A review of antibody Fv designs against a YolD-like family protein

The target is a YolD-like family protein from Bacillus sp. EB01.

Target sequence: MGIRDRGSLECRGFEEIEENILFAMEFAIPARIKIWDNRFFKECRGMIHRLDEINKVLYLETEEGRMIKITFSDIIEAFSEDT

Starting heavy (HC) and light (LC) chains, each numbered sequentially: VH: QVQLVQSGAEVKKPGSSVKVSCKASGGTSSSFIFSWVRQAPGQGLEWMGWIVSRNGKTNYAQKFQGRVIITADESSNTAYMELNSLKSEDTAVYYCAKLVRLPSEDSPSSYTYYVWIWGQGTMVTVSS VL: DIVLTQTPLSLPVSLGDQASISCRSSQSVPFFSGRLNLHWYLQKPGQSPKLLIYKVSNRESGVPDRFSGSGSGTDFTLKISRVEAEDLGVYFCSQYPRGFRLTFGAGTKLELK

Predicted complex (target, then binder):
């Protein structure tokens, strides 16, 4: 179930993802973000540095120090480490 | 179920300081975000600040910046609020609250939301 | 900072009356998706505040369906369709925008005539 579906009931799934991302970023808590890449689910872990609301992307620094760019529409789950 | 227990009431003189504690128990969260909110007698609620116990990050309301120190001890699940240079206007009940994530029962899907769970309050009286 | 203005500050009622409490925000503070994050609390005498309504219109678990919330933009309303004795106390609206910096209205005391 992707976050691209902005229908009435599906919007609540995106709202939860948004709230968890904001929680993790604001409180500086590591996040776990699950992405669908057309074949497999991928999980990215790290610190959320920035949200670009215009371009609909977020920037996450992995534990290895790599900055990765994640498109909002590819996100299927997001949790902070306290969830 | 998260429960918060605060330290007991205190009577202070002007110019002194007070440190109120708030111990959390229960729940499954590994991170602790605590807020402090006060309520003067017959008045509304006034947010003072929050702390993330795991990393020590704080955010203070502008009114209290420079007078309040919020700390936490992750090992004991306890947060502290210290208010310095007390005045009679600081007489209030001081509440701690912990941010928790709960499932929504009204959703067609099992999504969650964030809510503050409140302690019982600590009366601090500042008088000569 | 956001200012939340509640009206009325005191609301005398008879049991069984409908009650309506207003909360106005000094500015719209939408989340990422444009949703409003406005909550309602009830504080009974000698107790800490307890959540009634979250995100404008959603009832917290265990809250009777006589409570309803509505609103958009900067204007929000809490309604009680038939006031019962257990509903008496002070009602606060609250927001936590992106910084999780809590703001509260001044409160509305629901009391018997």
């Amino acid at each position: 179930m992707g976050i691209r579906d902005r229908g009435s009931l599906e919007c609540r799934g995106f709202e939860e993802i948004e709230e968890n991302i904001l929680f993790a970023m604001e409180f500086a808590i590591p996040a776990r973000i699950k992405i669908w890449d057309n074949r497999f689910f991928k999980e990215c872990r790290g610190m959320i540095h920035r949200l670009d609301e215009i371009n609909k992307v977020l920037y996450l620094e992995t534990e290895e120090g790599r900055m990765i760019k994640i498109t909002f529409s590819d996100i299927i789950e997001a949790f902070s480490e306290d969830t | 179920q998260v429960q918060l227990v605060q330290s007991g009431a205190e009577v202070k003189k002007p110019g002194s300081s007070v440190k109120v504690s708030c111990k959390a128990s229960g729940g499954t969260s590994s991170s602790f975000i605590f807020s402090w909110v006060r309520q003067a007698p017959g008045q509304g609620l006034e947010w003072m600040g929050w702390i993330v116990s795991r990393n020590g990050k704080t955010n203070y309301a502008q009114k209290f910046q420079g007078r309040v120190i919020i700390t936490a001890d992750e090992s004991s699940n306890t947060a502290y609020m210290e208010l310095n240079s007390l005045k009679s206007e600081d007489t209030a009940v001081y509440y701690c609250a912990k941010l928790v994530r709960l499932p929504s029962e009204d959703s067609p899907s099992s999504y969650t939301y964030y809510v503050w769970i409140w302690g019982q309050g600590t009366m601090v009286t500042v008088s000569s | 900072d956001i200012v939340l203005t509640q009206t009325p500050l005191s609301l005398p009622v008879s049991l069984g009356d409908q009650a309506s409490i207003s909360c106005r925000s000094s500015q719209s503070v939408p989340f990422f998706s444009g949703r409003l994050n406005l909550h309602w609390y009830l504080q009974k005498p000698g107790q800490s505040p307890k959540l009634l309504i979250y995100k404008v219109s959603n009832r917290e678990s265990g809250v009777p369906d006589r409570f309803s919330g509505s609103g958009s933009g900067t204007d929000f309303t809490l309604k009680i369709s038939r006031v019962e004795a257990e509903d008496l106390g002070v009602y606060f609206c609250s927001q936590y925008p992106r910084g999780f910096r809590l703001t509260f209205g001044a409160g509305t005391k629901l009391e018997l005539k």

Every statement about binding comes from a prediction on a computed structure, and nothing is measured.

Design 1. Under HC K57N, S107M, P108F and Y114S, predicted interaction with the target is disfavoured. In the starting design, HC K57 hydrogen-bonds to the backbone of target E26, while HC Y114 in CDR-H3 packs against target E19 and F23 and hydrogen-bonds to N20. Shorter side chains may miss these partners, but the variant has no reliable pose to check.

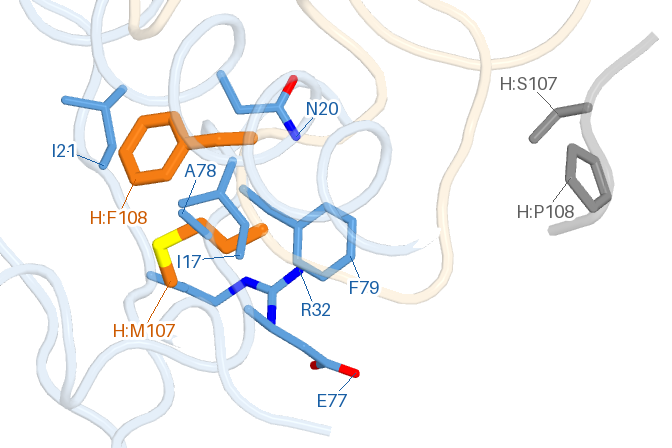
HC P108F and S107M are overlaid on the earlier pose near target I17, N20 and F79, with old side chains gray, new ones orange and target residues blue. The close-ups each come from a single predicted structure, whose polar contacts are dashed; only those that persist from model to model count as bonds in the text.

Design 2. All told, HC L99A with LC F31Y, F32R and R98G is predicted to bind far more weakly. HC L99 normally covers target F23 and F27, the CDR-L1 phenylalanines cover F14, E18, L22 and F72, and LC R98 forms a salt bridge with target E53. No dependable pose emerges, plausibly because so much nonpolar packing goes along with the charge pair.

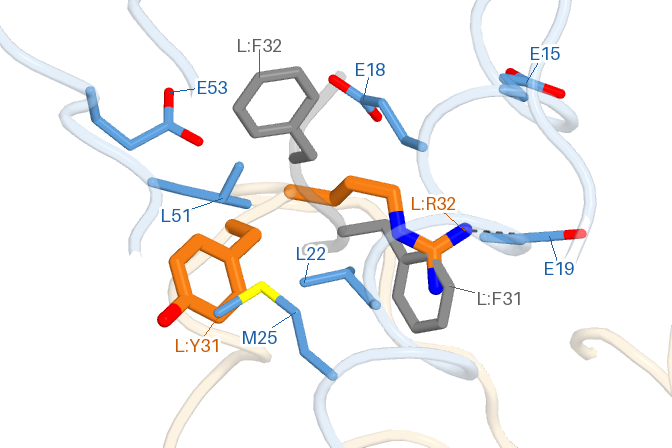
LC F32R and F31Y are shown with target E18, L22 and E53.

Design 3. For HC P103R, Y111L and Y113T with LC F32I, the predicted verdict is an improved binder. HC T113 in CDR-H3 hydrogen-bonds to target E19, which the tyrosine only grazed, and HC T112 gains packing on target E16. LC I32 trades target F14 and F72 for L9, keeping E18. The gains seemingly offset reduced packing at HC 111 and a lost salt bridge from LC R35 to target E15. HC R103 makes no lasting contact. This becomes the working design.

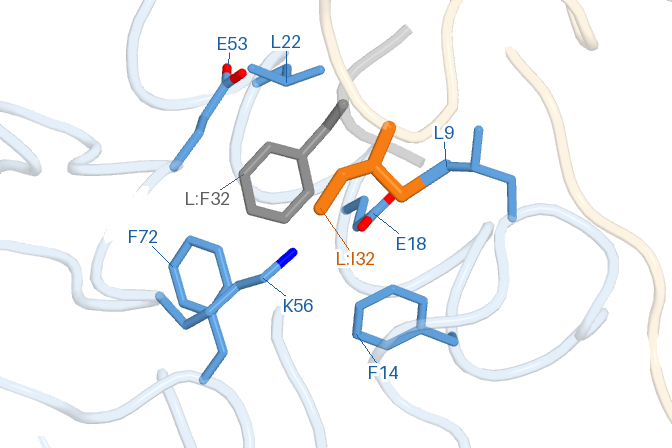
LC F32I is shown with target L9, F14, E18 and F72.

Design 4. With HC F32L and S109A plus LC R35K and R98Y, the modelled interaction is disfavoured. LC K35 picks up packing on target E15, and the HC mutations stay peripheral. The likeliest cost lies in CDR-L3, where neutral LC Y98 cannot replace the salt bridge to target E53.

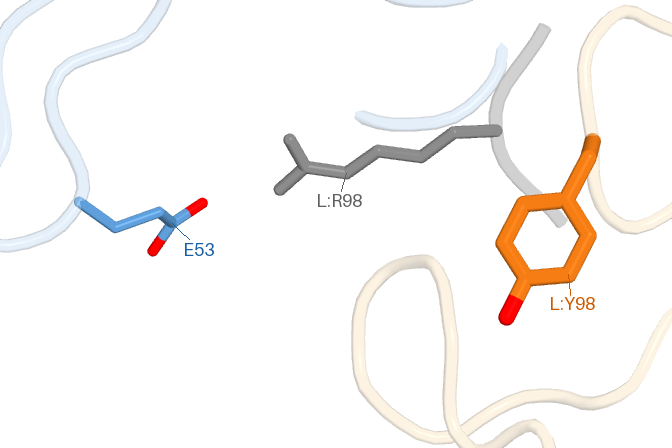
LC R98Y is shown with target E53.

Design 5. Overall, HC I33F, S107V and Y114T with LC I32Y is expected to bind far more weakly. HC I33 in CDR-H1 fits against target F23 and F27, where a ring could crowd, and threonine offers less surface than HC Y114. Without a trustworthy pose, both explanations are tentative.

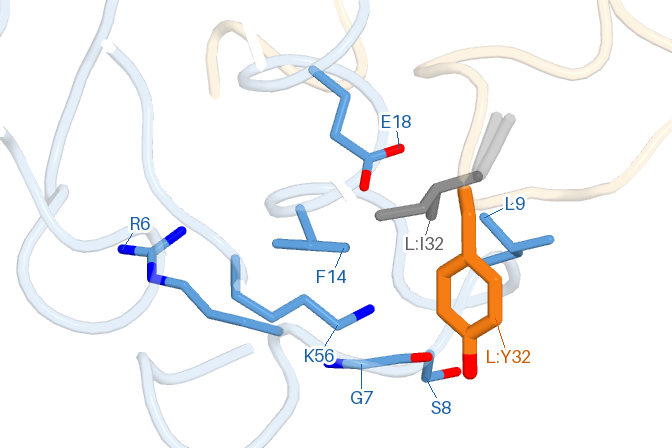
LC I32Y is overlaid on the earlier pose near target L9, F14 and E18.

Design 6. The prediction for HC R54E and S110D with LC R98Y and G99S is an impaired binder. LC Y98 packs on target L22, but the E53 salt bridge disappears again. The other positions only skim the target, although added negative charge probably suits its acidic surface poorly.

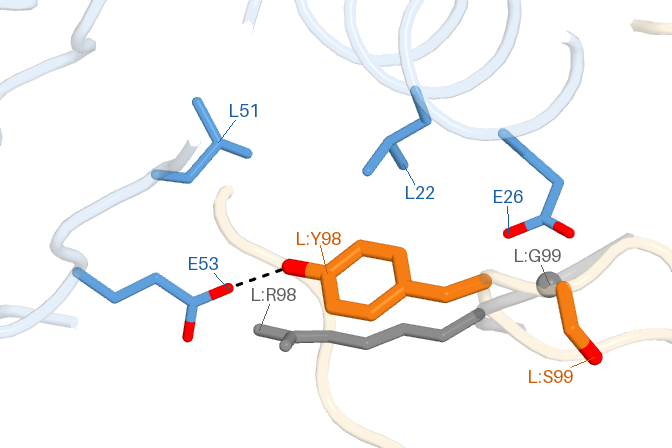
LC R98Y and G99S are shown with target L22, E26 and E53.

Design 7. Under HC R101Y and L111D with LC F31H and R98K, predicted binding is disfavoured. HC Y101 reduces a salt bridge with target E16 to a hydrogen bond. LC H31 leaves target L22, and LC S33 loses its hydrogen bonds to target E18. LC K98 fails to hold target E53, suggesting that arginine's reach matters as well as its charge.

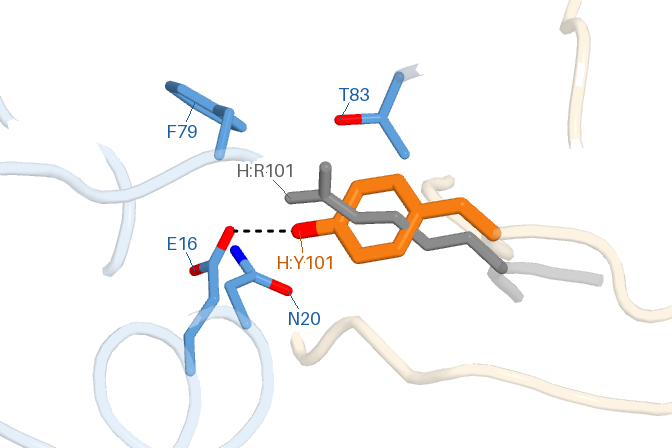
HC R101Y is shown with target E16, N20, F79 and T83.

Design 8. Taken together, HC I33F and Y114E with LC I32P and F100Y are predicted to weaken binding greatly. LC F100 in CDR-L3 lies against target F23, E26 and F27, where a hydroxyl may be hard to bury. HC E114 would bring an acid toward target E19. The pose is too uncertain to separate these effects.

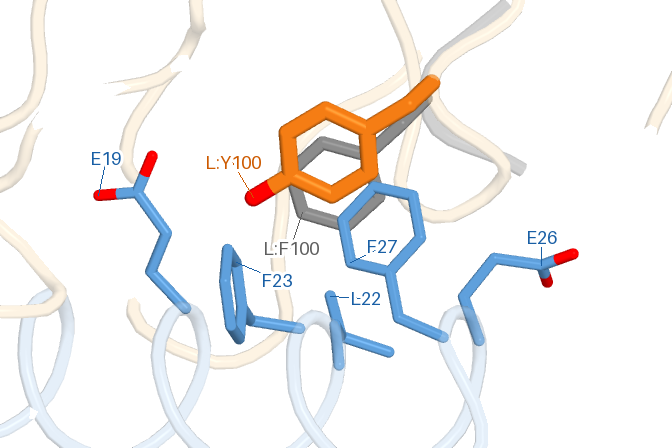
LC F100Y is overlaid on the earlier pose near target F23, E26 and F27.

Design 9. For HC S30N, N55F and Y114V with LC I32F, the computed verdict is a severely impaired binder. HC N55 in CDR-H2 hydrogen-bonds to the backbone of target F27 and A28, which a phenylalanine side chain cannot do. Valine likewise removes the polar group at HC 114. No credible pose confirms either explanation.

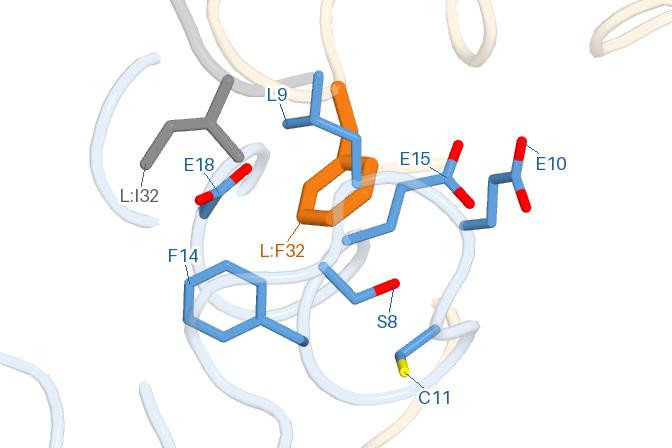
LC I32F is overlaid on the earlier pose near target L9, F14 and E18.

Design 10. With HC W50T and Y114D plus LC R98M and F100N, predicted interaction is strongly disfavoured. HC W50 and LC F100 both cover target E26 and F27. Losing those rings, the HC 114 ring and the E53 charge partner probably explains why no convincing pose forms.

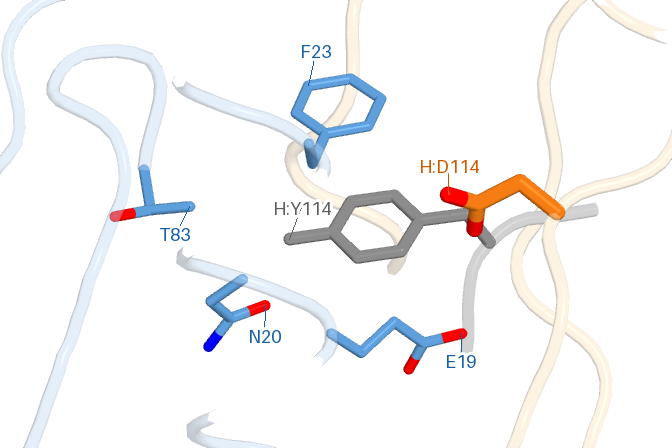
HC Y114D is shown with target E19, N20 and F23.

Design 11. All told, HC L99I and Y114E with LC F31S and L36F binds more weakly in the model. The pose shifts, and the mutated positions lose their hold on target E15, E19, N20, L22, F23 and F27. HC R101 gains packing on target F23 but loses E16, and HC T113 releases target E19. Repulsion between HC E114 and target E19 may contribute.

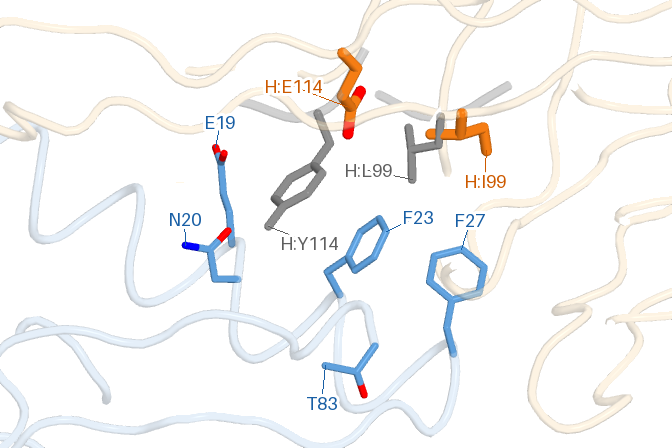
HC Y114E and L99I are shown with target E19, F23 and F27.

Design 12. The prediction for HC R54A, K57R, R101K and Y114N is a roughly equivalent binder, so design 3 stays the working design. HC N114 hydrogen-bonds to target E19 and still packs on F23, so a ring is apparently not essential here. HC R57 keeps its bond to target E26 and adds packing on F27 and A28, perhaps compensating for the E16 salt bridge that HC K101 loses.

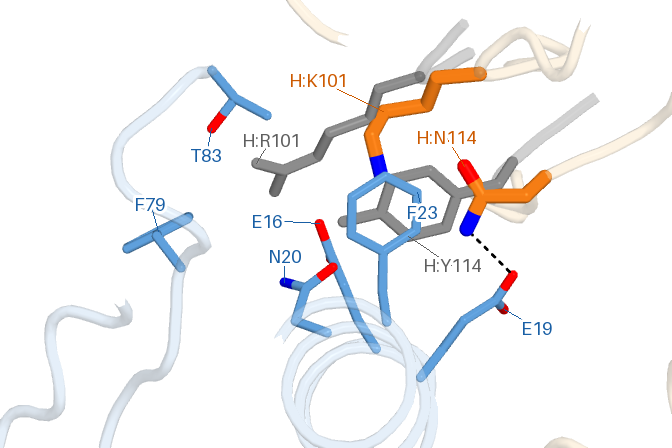
HC Y114N and R101K are shown with target E16, E19 and F23.

Design 13. Under HC L99M and T113P with LC F31L and L36V, predicted interaction is essentially unaffected, and the working design stands. Flexible, nonpolar HC M99 preserves packing on target F23 and F27, while LC L31 moves from target L22 to E18. HC P113 loses the bond to target E19, and contacts with E15 and E16 thin out, possibly balanced by HC R101 bonding to target N20.

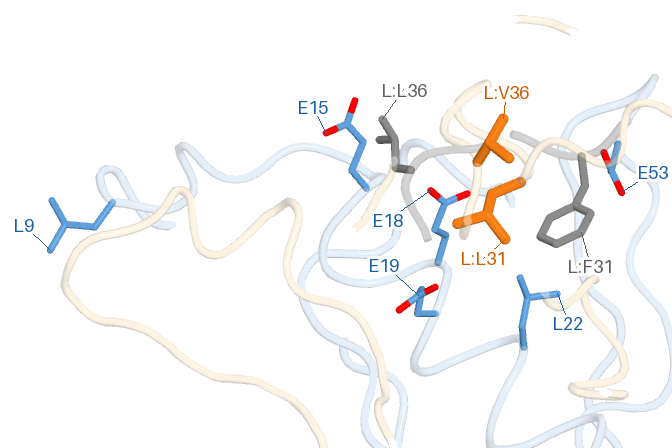
LC F31L and L36V are shown with target E15, E18 and L22.

Design 14. Overall, HC L111I and T113F with LC R35D and G99Y is expected to bind much more weakly. HC F113 cannot make threonine's hydrogen bond to target E19, though design 13 tolerates that loss. An acid at LC 35 near target E15, or bulk at LC 99 beside target E26, may matter more, but the pose is unresolved.

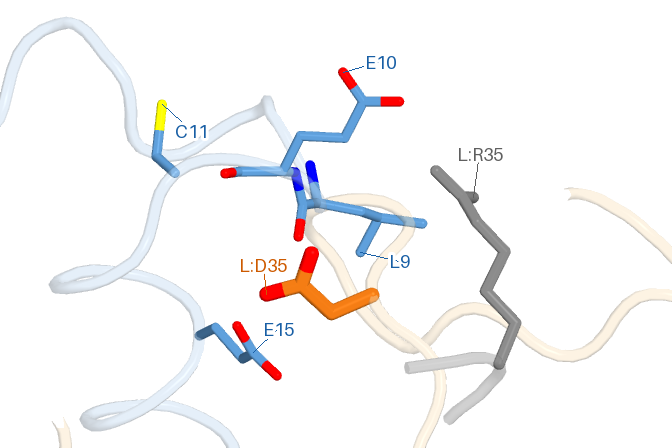
LC R35D is overlaid on the earlier pose near target E10 and E15.

Design 15. For HC Y114E with LC F31M, S33Y and G99N, the predicted verdict is a greatly impaired binder. LC S33 in CDR-L1 holds target E18 through backbone and side-chain hydrogen bonds, a close fit that tyrosine could disrupt. The acid at HC 114 is again suspect, with no reliable pose to decide.

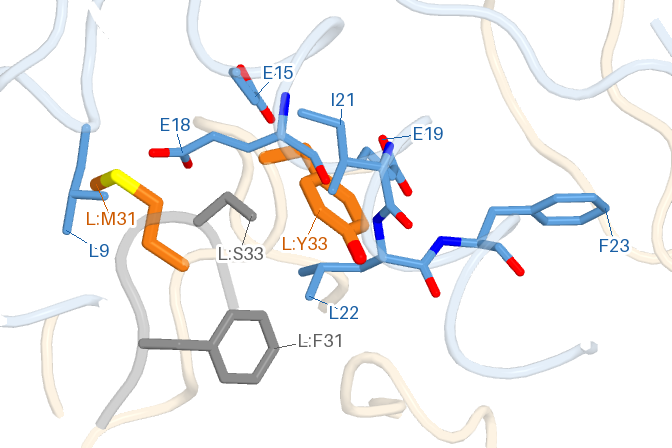
LC S33Y and F31M are overlaid on the earlier pose near target E18, E19 and L22.

Design 16. With HC W116G and LC I32F, R35S and N37R, predicted interaction is strongly favoured. The pose shifts, and LC R37 forms salt bridges with target E18 and E19, where asparagine only brushed E19. LC F32, the starting residue restored, now packs on target L22, L51 and E53 and bonds to E18 through its backbone. LC S35 packs on target E15, while HC G116 stays out of contact.

These gains appear to outweigh lost bonds from HC R101 and T112 to target E16. Since LC I32F also occurs in design 9, its value probably depends on the accompanying mutations. This becomes the working design.

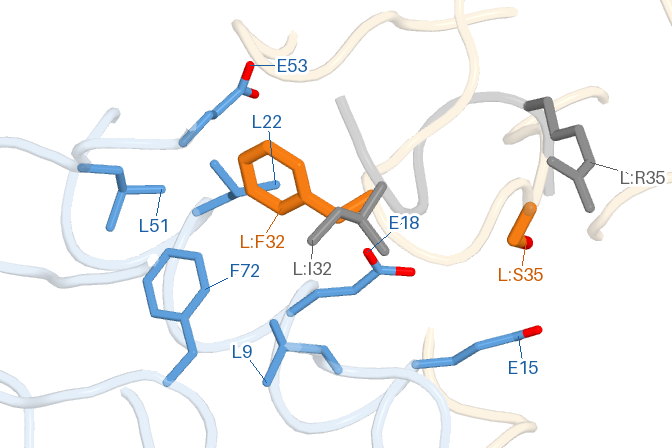
LC I32F and R35S are shown with target E15, E18, L22, L51 and E53.

Design 17. All told, LC F31R, S33N, R37N and F100N is predicted to bind far more weakly than design 16. The mutations remove the arginine pairing with target E18 and E19, alter the serine holding E18, and replace rings covering L22, F23 and F27. These combined losses plausibly explain the lack of a dependable pose.

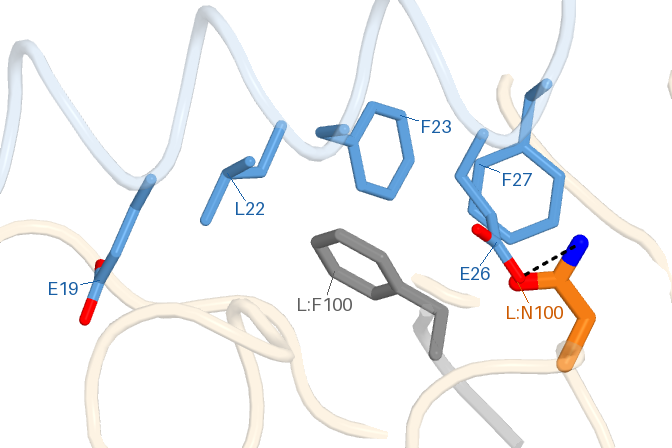
LC F100N is shown with target L22, F23, E26 and F27.

Design 16 is the best overall, predicted to bind far better than the start, with a moderately confident interface. It carries HC P103R, Y111L, Y113T and W116G with LC R35S and N37R.

Final sequences: VH: QVQLVQSGAEVKKPGSSVKVSCKASGGTSSSFIFSWVRQAPGQGLEWMGWIVSRNGKTNYAQKFQGRVIITADESSNTAYMELNSLKSEDTAVYYCAKLVRLRSEDSPSSLTTYVGIWGQGTMVTVSS VL: DIVLTQTPLSLPVSLGDQASISCRSSQSVPFFSGSLRLHWYLQKPGQSPKLLIYKVSNRESGVPDRFSGSGSGTDFTLKISRVEAEDLGVYFCSQYPRGFRLTFGAGTKLELK

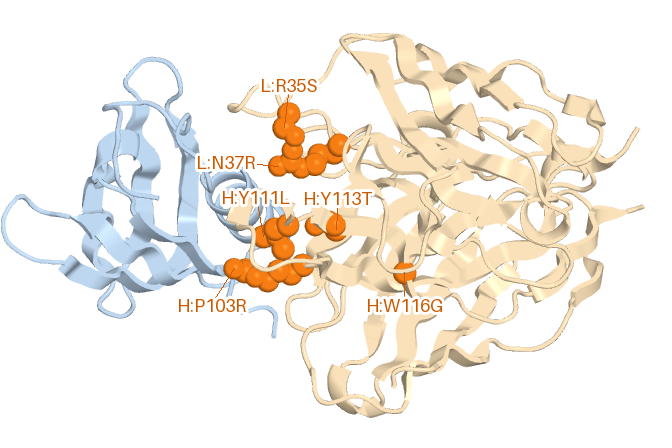
The final complex shows the target in pale blue, the binder in pale orange and side chains that differ from the start as orange spheres.

The predictions favor nonpolar cover for the target's helical L22, F23 and F27: aromatic rings at HC 50 and LC 31, 32 and 100, with aliphatic side chains at HC 33, 52 and 99. Around that patch they favor positive charge facing target acids, with LC R37 at E18 and E19, LC R98 at E53, LC K55 at E15, HC R103 at E16 and HC R101 at D82. Small polar residues complete the fit, with LC S33 bonding to target E18, HC T113 to E19 and HC N55 to the F27 and A28 backbone.

Because mutations come in groups, individual preferences remain inferences. The patterns to avoid are acids facing the target's glutamates, especially at HC 114, replacement of LC R98 or F100, and added bulk at HC 33 or LC 33.